# Reading an interface: a minibinder for a ubiquinol-cytochrome c chaperone domain

The target is a ubiquinol-cytochrome c chaperone domain-containing protein from Hyphomonadaceae, and the sequence shown may be just one domain of it.

Target sequence: MAVWQAESTHMMFLSRLFPHRARKSEAASRILEGLTAQARQPVLFAENRIRDTFDGRFEAIALHSALLVRRLNAVGPAGNELVSVVMNRLFSQFDYAYRQNAVGDLVVGKKMRKLAEAFAGRMKAYQAGLDGNEPLNEVIFRNLFNGAEGADTEAMTSYVRAVSEKLADSSDDEMLGGRFEWPAADAFFMN

The site lies across the target's helices, where nonpolar side chains sit among polar and charged ones. The binder is a 65-residue miniprotein that meets it mainly through helices 1 and 3.

Starting binder: MDDDLEEVDKVFDFIDEAKPEMKNVDTLDDFMDYLEDEYGSKLSAVMFGFFEVFMRWAWKKYNKQ

Co-folded model of the target and the binder:
């Protein structure tokens, strides 16, 4: 009782000042860092792959976000809550960047609305491809490569399936803690 | 109507609906708790995350000194 009360008082104090959102905040930080690092790997942007432009970098982050969101939603309510925290932080980074370069709130608001529309569309498209309701290679060709001929869609599709499988192989606890790994991307692309 | 466009429209309707409630709470944490309780099940997790970005900014602007 006494030992439990001492530790519980400390945990309750932290929980009251920093509720479960604070504990999710640490996992969300690890997840966002891993997501961003995975999506920015140089090998993804080489010739006949994702174009190394602002739009291409958005497409890379949207693709990896779709894979992560799918896996976290499969955990259930705790995973759904973590998705909202991670996405809130990701969208906050875009909002911050827009405000550094925009003249006012109305301009930032319009850019953020366009971002939400694009992101929602990509989530729907990739989920359809991953569910088998559309050919995943066609979803990738259309969205990630913007229909560019010469893109190595086969290699990218193999990579995306490997990411999906790697995340599926991680336990729910590893996922919720942000202590999971992404597959090495280099193995899927010939240099 | 496209379902993802409908949800984005819903987000912006909810932003307008929620702004007046800032007068009824003392702290950002209490406001965010209210938003989660009221809107958390009405949006996908992704779009709720987006919704919160706007509401945190609205709170900051409301409490500007």
């Amino acid at each position: 009782m006494a030992v439990w009360q001492a530790e519980s008082t400390h945990m309750m104090f932290l929980s009251r000042l920093f509720p479960h959102r604070a504990r999710k905040s640490e996992a969300a930080s690890r997840i966002l860092e891993g997501l961003t690092a995975q999506a920015r790997q140089p090998v993804l942007f080489a010739e006949n792959r994702i174009r190394d432009t602002f739009d291409g970098r958005f497409e890379a982050i949207a693709l990896h976000s779709a894979l992560l969101v799918r896996r976290l939603n499969a955990v259930g309510p705790a995973g759904n809550e973590l998705v909202s925290v991670v996405m809130n932080r990701l969208f906050s980074q875009f909002d911050y960047a827009y405000r550094q370069n925009a003249v006012g709130d109305l301009v930032v608001g319009k850019k953020m609305r366009k971002l939400a529309e694009a992101f929602a569309g990509r989530m729907k498209a990739y989920q359809a491809g991953l569910d088998g309701n559309e050919p995943l290679n066609e979803v990738i060709f259309r969205n990630l490569f913007n229909g560019a001929e010469g893109a190595d869609t086969e290699a990218m599709t193999s990579y995306v399936r490997a990411v999906s499988e790697k995340l599926a192989d991680s336990s729910d606890d590893e996922m919720l803690g942000g202590r999971f790994e992404w597959p090495a991307a280099d193995a899927f692309f010939m240099n | 109507m496209d379902d993802d466009l409908e949800e984005v429209d819903k987000v912006f309707d909810f932003i307008d609906e929620a702004k007046p409630e800032m007068k009824n709470v003392d702290t950002l944490d209490d406001f965010m708790d209210y938003l989660e309780d009221e809107y958390g099940s009405k949006l996908s997790a992704v779009m709720f995350g987006f919704f919160e970005v706007f509401m945190r900014w609205a709170w900051k602007k409301y409490n500007k000194q």

Every structure and every effect on binding described here comes from computation, not experiment. Each candidate is made from the working design, the best so far, and compared with it.

## 1. V8T

In binder helix 1, V8 rests against target A116 and E117. Does V8T improve the predicted affinity?

No, it drops, and valine stays. Threonine keeps the contact with target E117 but loses A116, and binder D4, L5 and K61 also lose contacts. Threonine is about the size of valine, so the likely problem is the polar hydroxyl that replaces a methyl group.

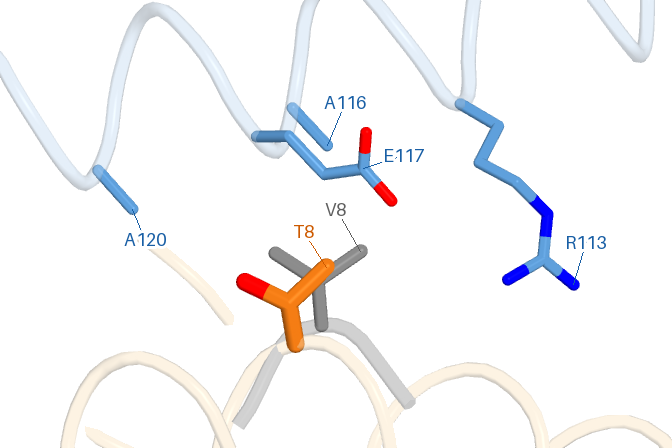
V8T beside target R113, A116, E117 and A120, with the old side chain gray, the new one orange and target residues blue. Dashes in these pictures mark polar contacts in a single prediction; the discussion ignores those that don't recur across predictions.

## 2. F50S

F50, in binder helix 3, lies against target F91, M112 and A116. Is there any binding benefit from F50S?

None. It is a large predicted liability and is discarded. The binder can no longer be placed reliably, so its new contacts are unknown. Small, polar serine probably cannot cover the nonpolar surface that the ring occupies.

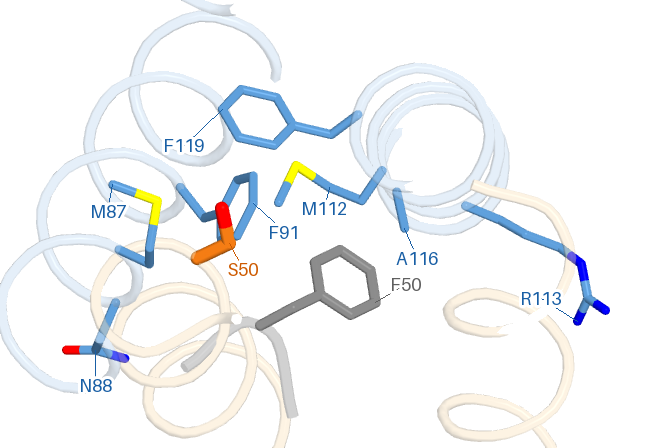
F50S overlaid on the working design's pose, near target F91, M112 and A116.

## 3. L5K and V8S

In binder helix 1, L5 touches target E117, while V8 touches A116 and E117. What verdict describes the predicted binding consequence of L5K with V8S?

Decline. The fall is steep, no dependable pose emerges, and neither substitution is kept. Lysine might attract a glutamate, but both changes remove compact nonpolar side chains, which may matter more. Their effects cannot be separated.

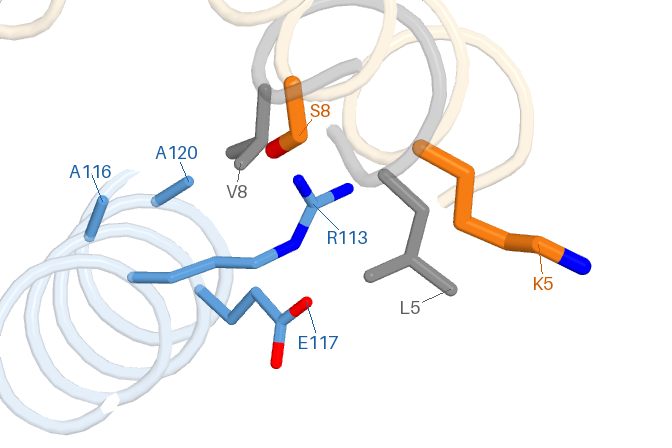
L5K and V8S overlaid on the working design's pose, near target A116 and E117.

## 4. E52K

E52, in binder helix 3, only grazes target N88. Can you tell whether E52K improves affinity?

Yes, predicted affinity improves, and E52K joins the working design. The lysine settles against target N88. Its long, flexible chain may reach that residue more easily than glutamate does, although the reversed charge could also contribute.

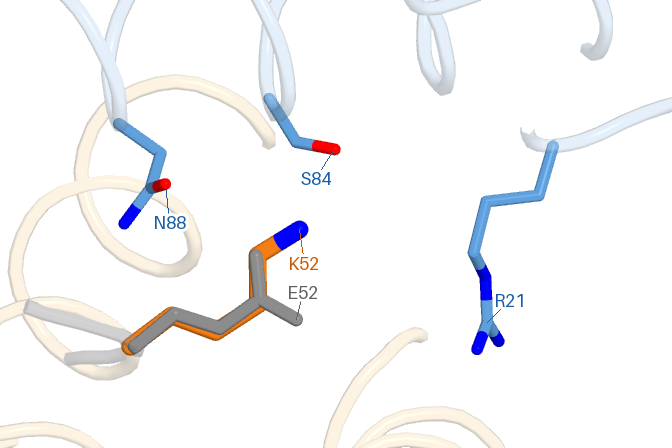
E52K with target R21, S84 and N88.

## 5. D4N, V8I and A45S

On the binder, D4 now contacts target A120 and K124, V8 contacts A116 and E117, and A45 in helix 3 contacts N80, V83 and S84. Does binding gain anything from D4N, V8I and A45S together?

No, the set is a predicted liability and is dropped. Binder N4 and S45 form hydrogen bonds to the backbone of target A120 and N80 respectively, and I8 keeps valine's partners. However, N4 no longer lies against target K124, nor S45 against S84. The hydrogen bonds may not repay the lost packing and the cost of taking polar groups out of water.

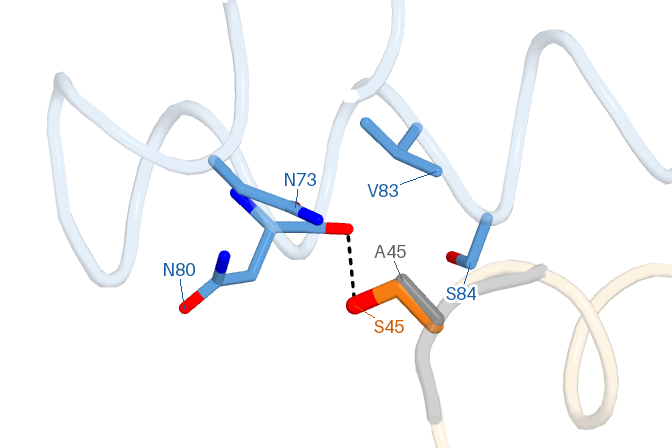
A45S with target N73, N80, V83 and S84.

## 6. L5R and V46S

Binder L5 leans on target E117, and V46 in helix 3 nestles among target V69, M87, F91 and F119. What do L5R and V46S do to modelled binding?

Decline, and a large one, leaving no trustworthy pose. The working design stands. Serine in such an oily pocket is the natural suspect, but the arginine may share the blame.

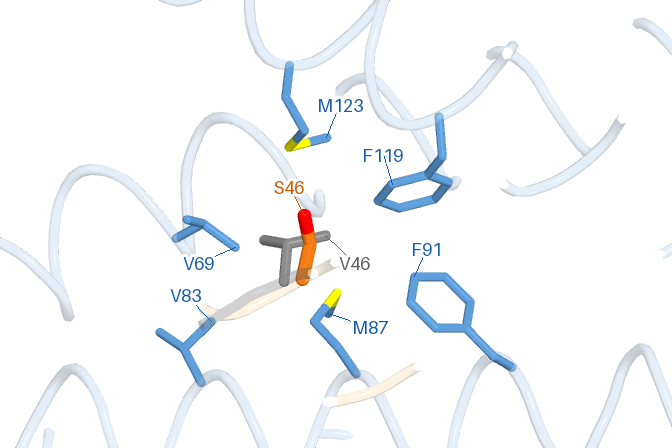
V46S overlaid on the working design's pose, among target V69, M87, F91 and F119.

## 7. F12S

F12, in binder helix 1, lies along target R113. Does F12S raise the binder's affinity for the target?

No, predicted affinity drops sharply, so phenylalanine stays. Serine hardly reaches R113, and the binder shifts: its V8, V46 and V53 lose contact with target A116, F119 and N88 respectively. An aromatic ring offers arginine a broad, favorable surface, and this pairing appears to hold the wider interface in position.

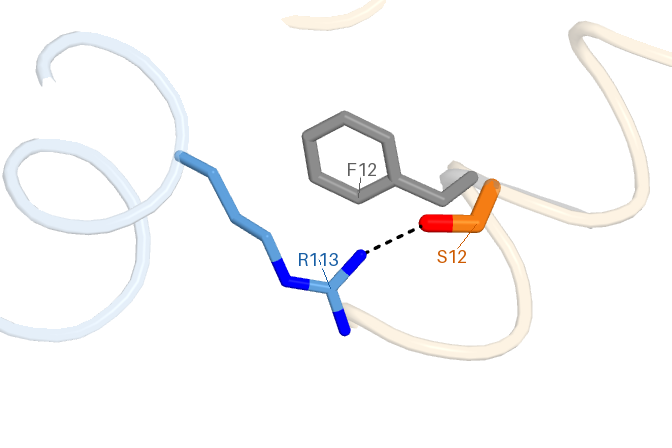
F12S beside target R113.

## 8. F12L and K61P

Binder F12 meets target R113, while K61 in helix 3 forms a salt bridge with target D105. Any binding benefit from F12L with K61P?

None. The pair is a severe predicted liability, gives no reliable pose and is set aside. Leucine lacks the flat aromatic face, while proline removes a charge and tends to disrupt helices. Either could explain the loss.

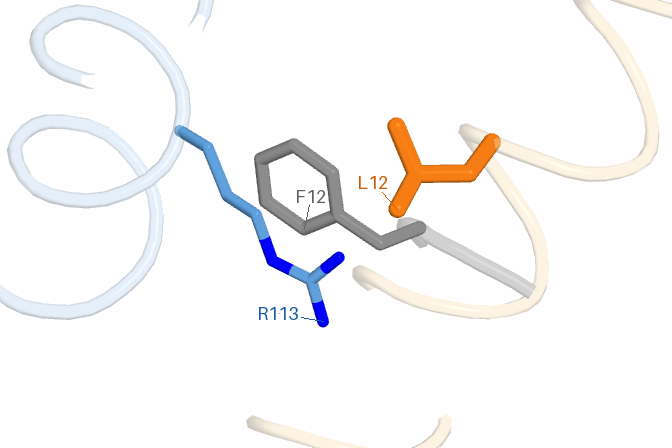
F12L beside target R113.

## 9. V8Y

Binder V8 sits against target A116 and E117. Which word sums up the expected effect of V8Y on binding?

Decline. The loss is large, the binder's placement becomes uncertain, and valine is retained. Tyrosine is probably too bulky for the gap between the helices. Together with V8T, this suggests a position suited to a compact, nonpolar side chain.

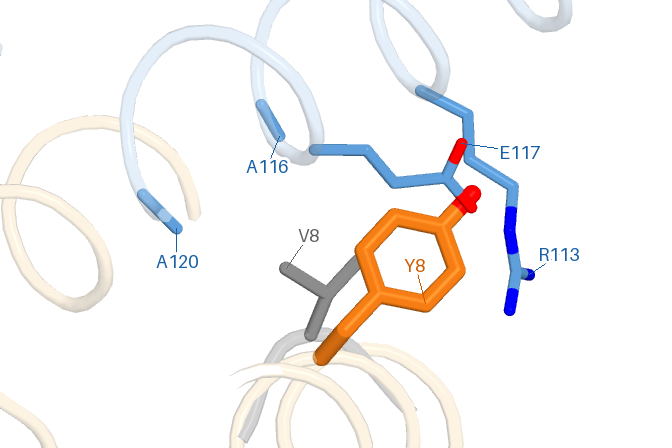
V8Y overlaid on the working design's pose, near target A116, E117 and A120.

## 10. D9R, D33I and A45F

In the working design, D9 in helix 1 forms a salt bridge with target R113, and D33 in helix 2 forms another with target R21. Binder A45 tucks against target N80, V83 and S84. Do D9R, D33I and A45F improve affinity?

No, computed affinity falls steeply, with no credible pose, and all three are rejected. The changes take acidic partners away from target arginines and put a ring where a methyl group fits. Any of them might be responsible.

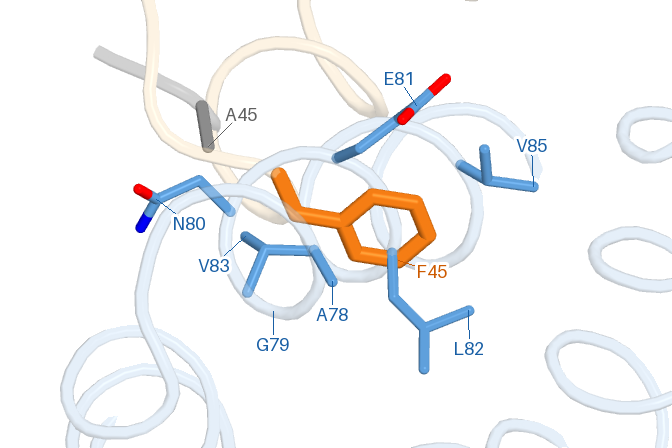
A45F overlaid on the working design's pose, near target N80, E81 and V83.

## 11. V46F

Binder V46 occupies the pocket formed by target V69, M87, F91 and F119. Does binding benefit from V46F?

No, it is a major predicted liability, and valine stays. The ring touches target M87, F91 and F119 and reaches A120 and M123, but loses V69. These contacts alone do not explain so large a loss. Perhaps the ring is too big to seat as valine does.

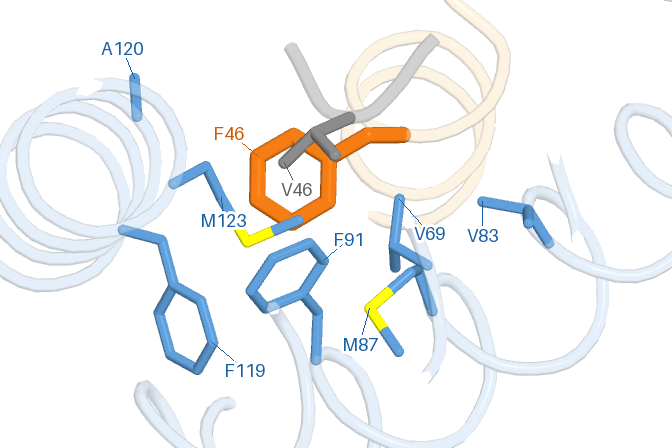
V46F among target V69, M87, F91, F119, A120 and M123.

## 12. G49L

The backbone of G49, in binder helix 3, forms a hydrogen bond with target N88. How would you describe the predicted binding consequence of G49L?

Decline, by a wide margin, so glycine is kept. Leucine presses on target V83 and S84, and the binder moves. Some contacts appear, such as binder F50 with target M123, but V8 loses target A116, A45 loses N80, and D33 loses its salt bridge to R21. Having no side chain here probably lets the helix approach closely.

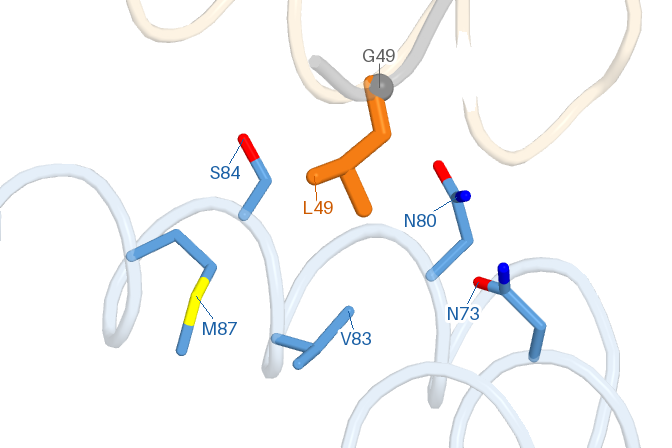
G49L near target V83, S84 and M87, with the earlier binder overlaid on the new pose.

## 13. F12L, E36D and K52R

Binder F12 rests on target R113, E36 in helix 2 is near the similarly charged target E81, and K52 touches target N88. Is affinity higher with F12L, E36D and K52R?

No, it is predicted to be far lower. The pose is unresolved, and the working design is unchanged. E36D and K52R preserve charge, and F12L also appears in candidate 8, so suspicion falls on the lost ring. Still, F12L is never tested alone.

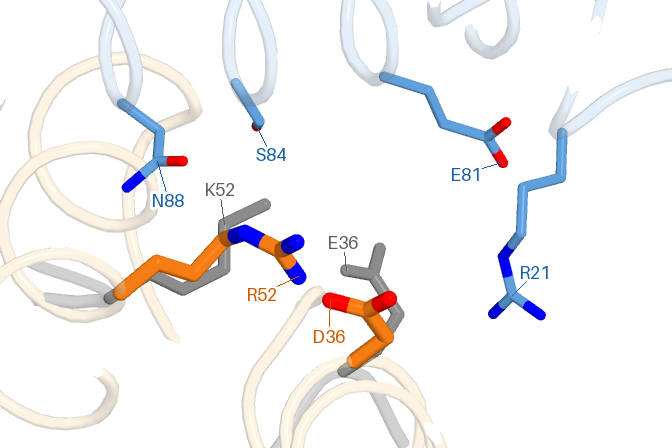
K52R and E36D with target R21, E81, S84 and N88.

## 14. F12R, K52S and V53A

Binder F12 and K52 contact target R113 and N88 respectively, while V53 in helix 3 spans target N88, F91 and D95. Is anything gained in binding from F12R, K52S and V53A?

Nothing. They are a heavy predicted liability and are not kept. With no convincing pose, the reasons are tentative: the new arginine may repel target R113, and the shorter side chains may leave gaps around N88 and F91.

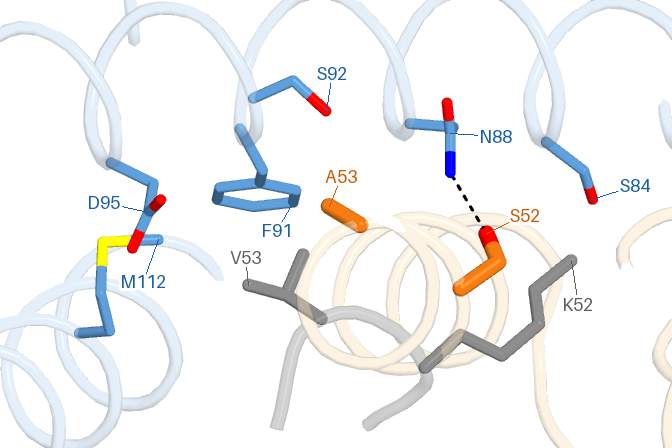
V53A and K52S near target N88, F91, S92 and D95.

## 15. D3E, F48L and W57R

Binder D3 in helix 1 just brushes target K124. In helix 3, F48 skims target S84, and W57 lies against target R99 and D105. What verdict captures the modelled binding effect of D3E, F48L and W57R?

Improvement. All three enter the working design. Binder E3 makes no lasting contact, L48 fits against target S84, and R57 forms a salt bridge with target D95 while lying against the positively charged R99. The bridge may outweigh that repulsion, and leucine may fit better, but no substitution can be credited alone.

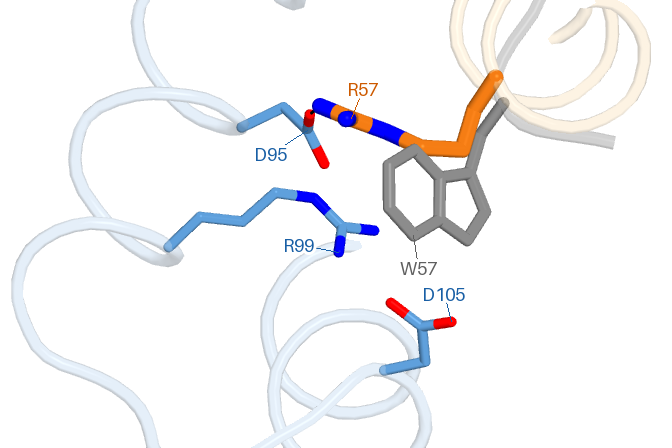
W57R with target D95, R99 and D105.

## 16. D4A and K60E

Binder D4 touches target A120 and K124, while K60 in helix 3 has no consistent target partner. Any binding benefit from D4A with K60E?

Yes, a predicted benefit, and both are carried forward. Binder A4 rests on target A120, E60 still lacks a partner, and D9 now lies near the negatively charged target E117. The contacts do not readily explain the gain. Alanine may suit the small nonpolar A120 or steady helix 1.

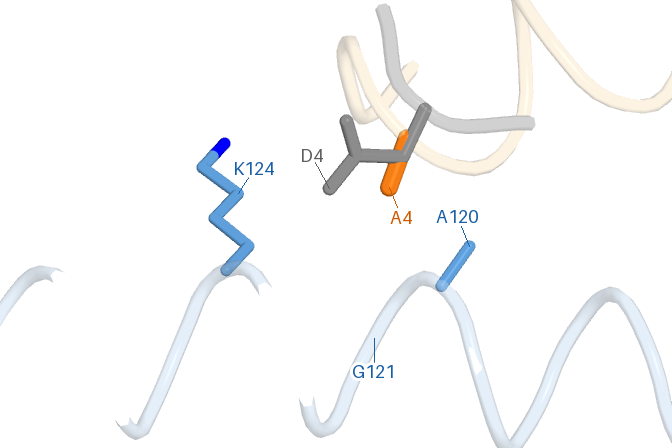
D4A with target A120, G121 and K124.

## 17. E3L, F50Q and F54Y

Binder E3 now grazes target K124. In helix 3, F50 covers target F91, M112 and A116, and F54 meets target G109 and M112. Would E3L, F50Q and F54Y improve affinity?

No, predicted affinity drops greatly, the pose becomes unreliable, and the set is discarded. As with F50S, a polar residue replaces a ring on a nonpolar patch. That is a plausible cause, though the other substitutions may contribute.

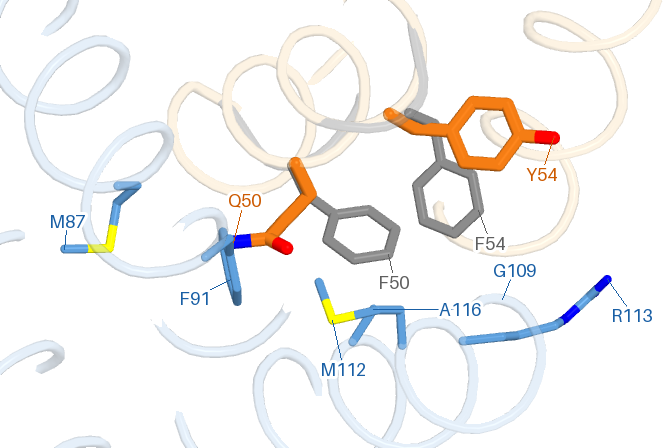
F50Q and F54Y overlaid on the working design's pose, near target F91, G109, M112 and A116.

## 18. A18G and F54Q

Binder A18 in helix 1 has no regular contact with the target, whereas F54 rests on target G109 and M112. What is the predicted binding consequence of A18G with F54Q?

None. The candidate fares about the same, so the working design stays. Glutamine only brushes target M112, while binder A4 gains contact with target K124. The ring at position 54 seems less important than the one at 50, unless A18G masks its loss.

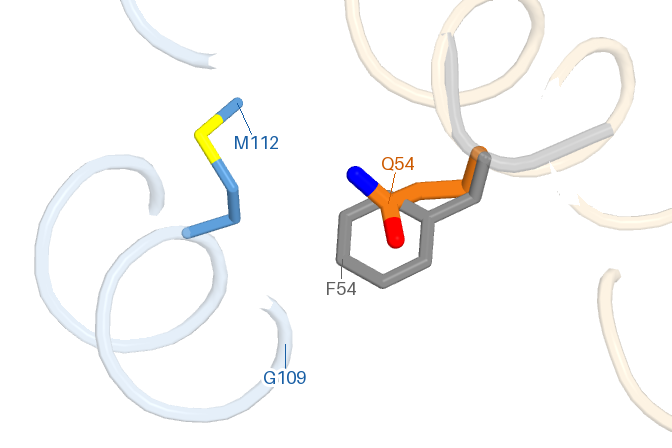
F54Q with target G109 and M112.

## The resulting design

Candidate 16 is the best overall. It carries D3E, D4A, F48L, E52K, W57R and K60E, has a confidently modelled interface, and is predicted to bind far better than the starting design.

Final binder: MDEALEEVDKVFDFIDEAKPEMKNVDTLDDFMDYLEDEYGSKLSAVMLGFFKVFMRRAWEKYNKQ

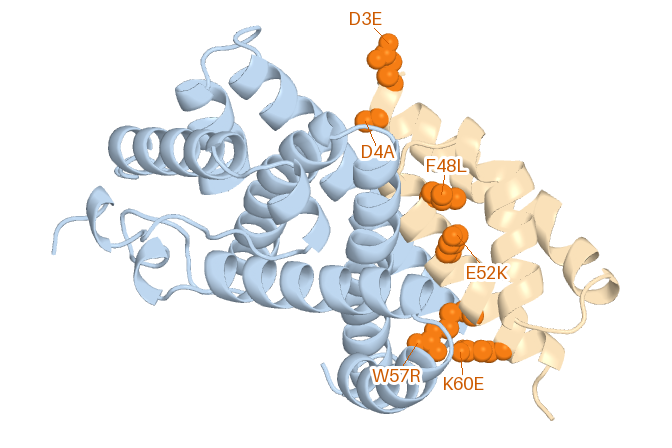
The final complex, with the target pale blue, the binder pale orange and side chains that differ from the start as orange spheres.

## What this target wants from a binder

The predictions favor a closely fitted nonpolar center on binder helix 3. That means valine at 46 for the pocket of target V69, M87, F91 and F119, glycine at 49 for close approach, and phenylalanine at 50 over target F91, M112 and A116. On helix 1, they favor a compact nonpolar residue at 8 and an aromatic ring at 12 against target R113.

Around this center, they favor lysine over glutamate at 52. The best design also has A4, L48 and R57, each supported only as part of a group, and pairs binder D2, D9, D29, R57 and K61 with target K124, R113, R21, D95 and D105 respectively.

The changes to avoid are polar side chains at 8, 12 or 50 and large ones at 8, 46 or 49. The predicted gains come from preserving the central fit while adjusting the residues around it.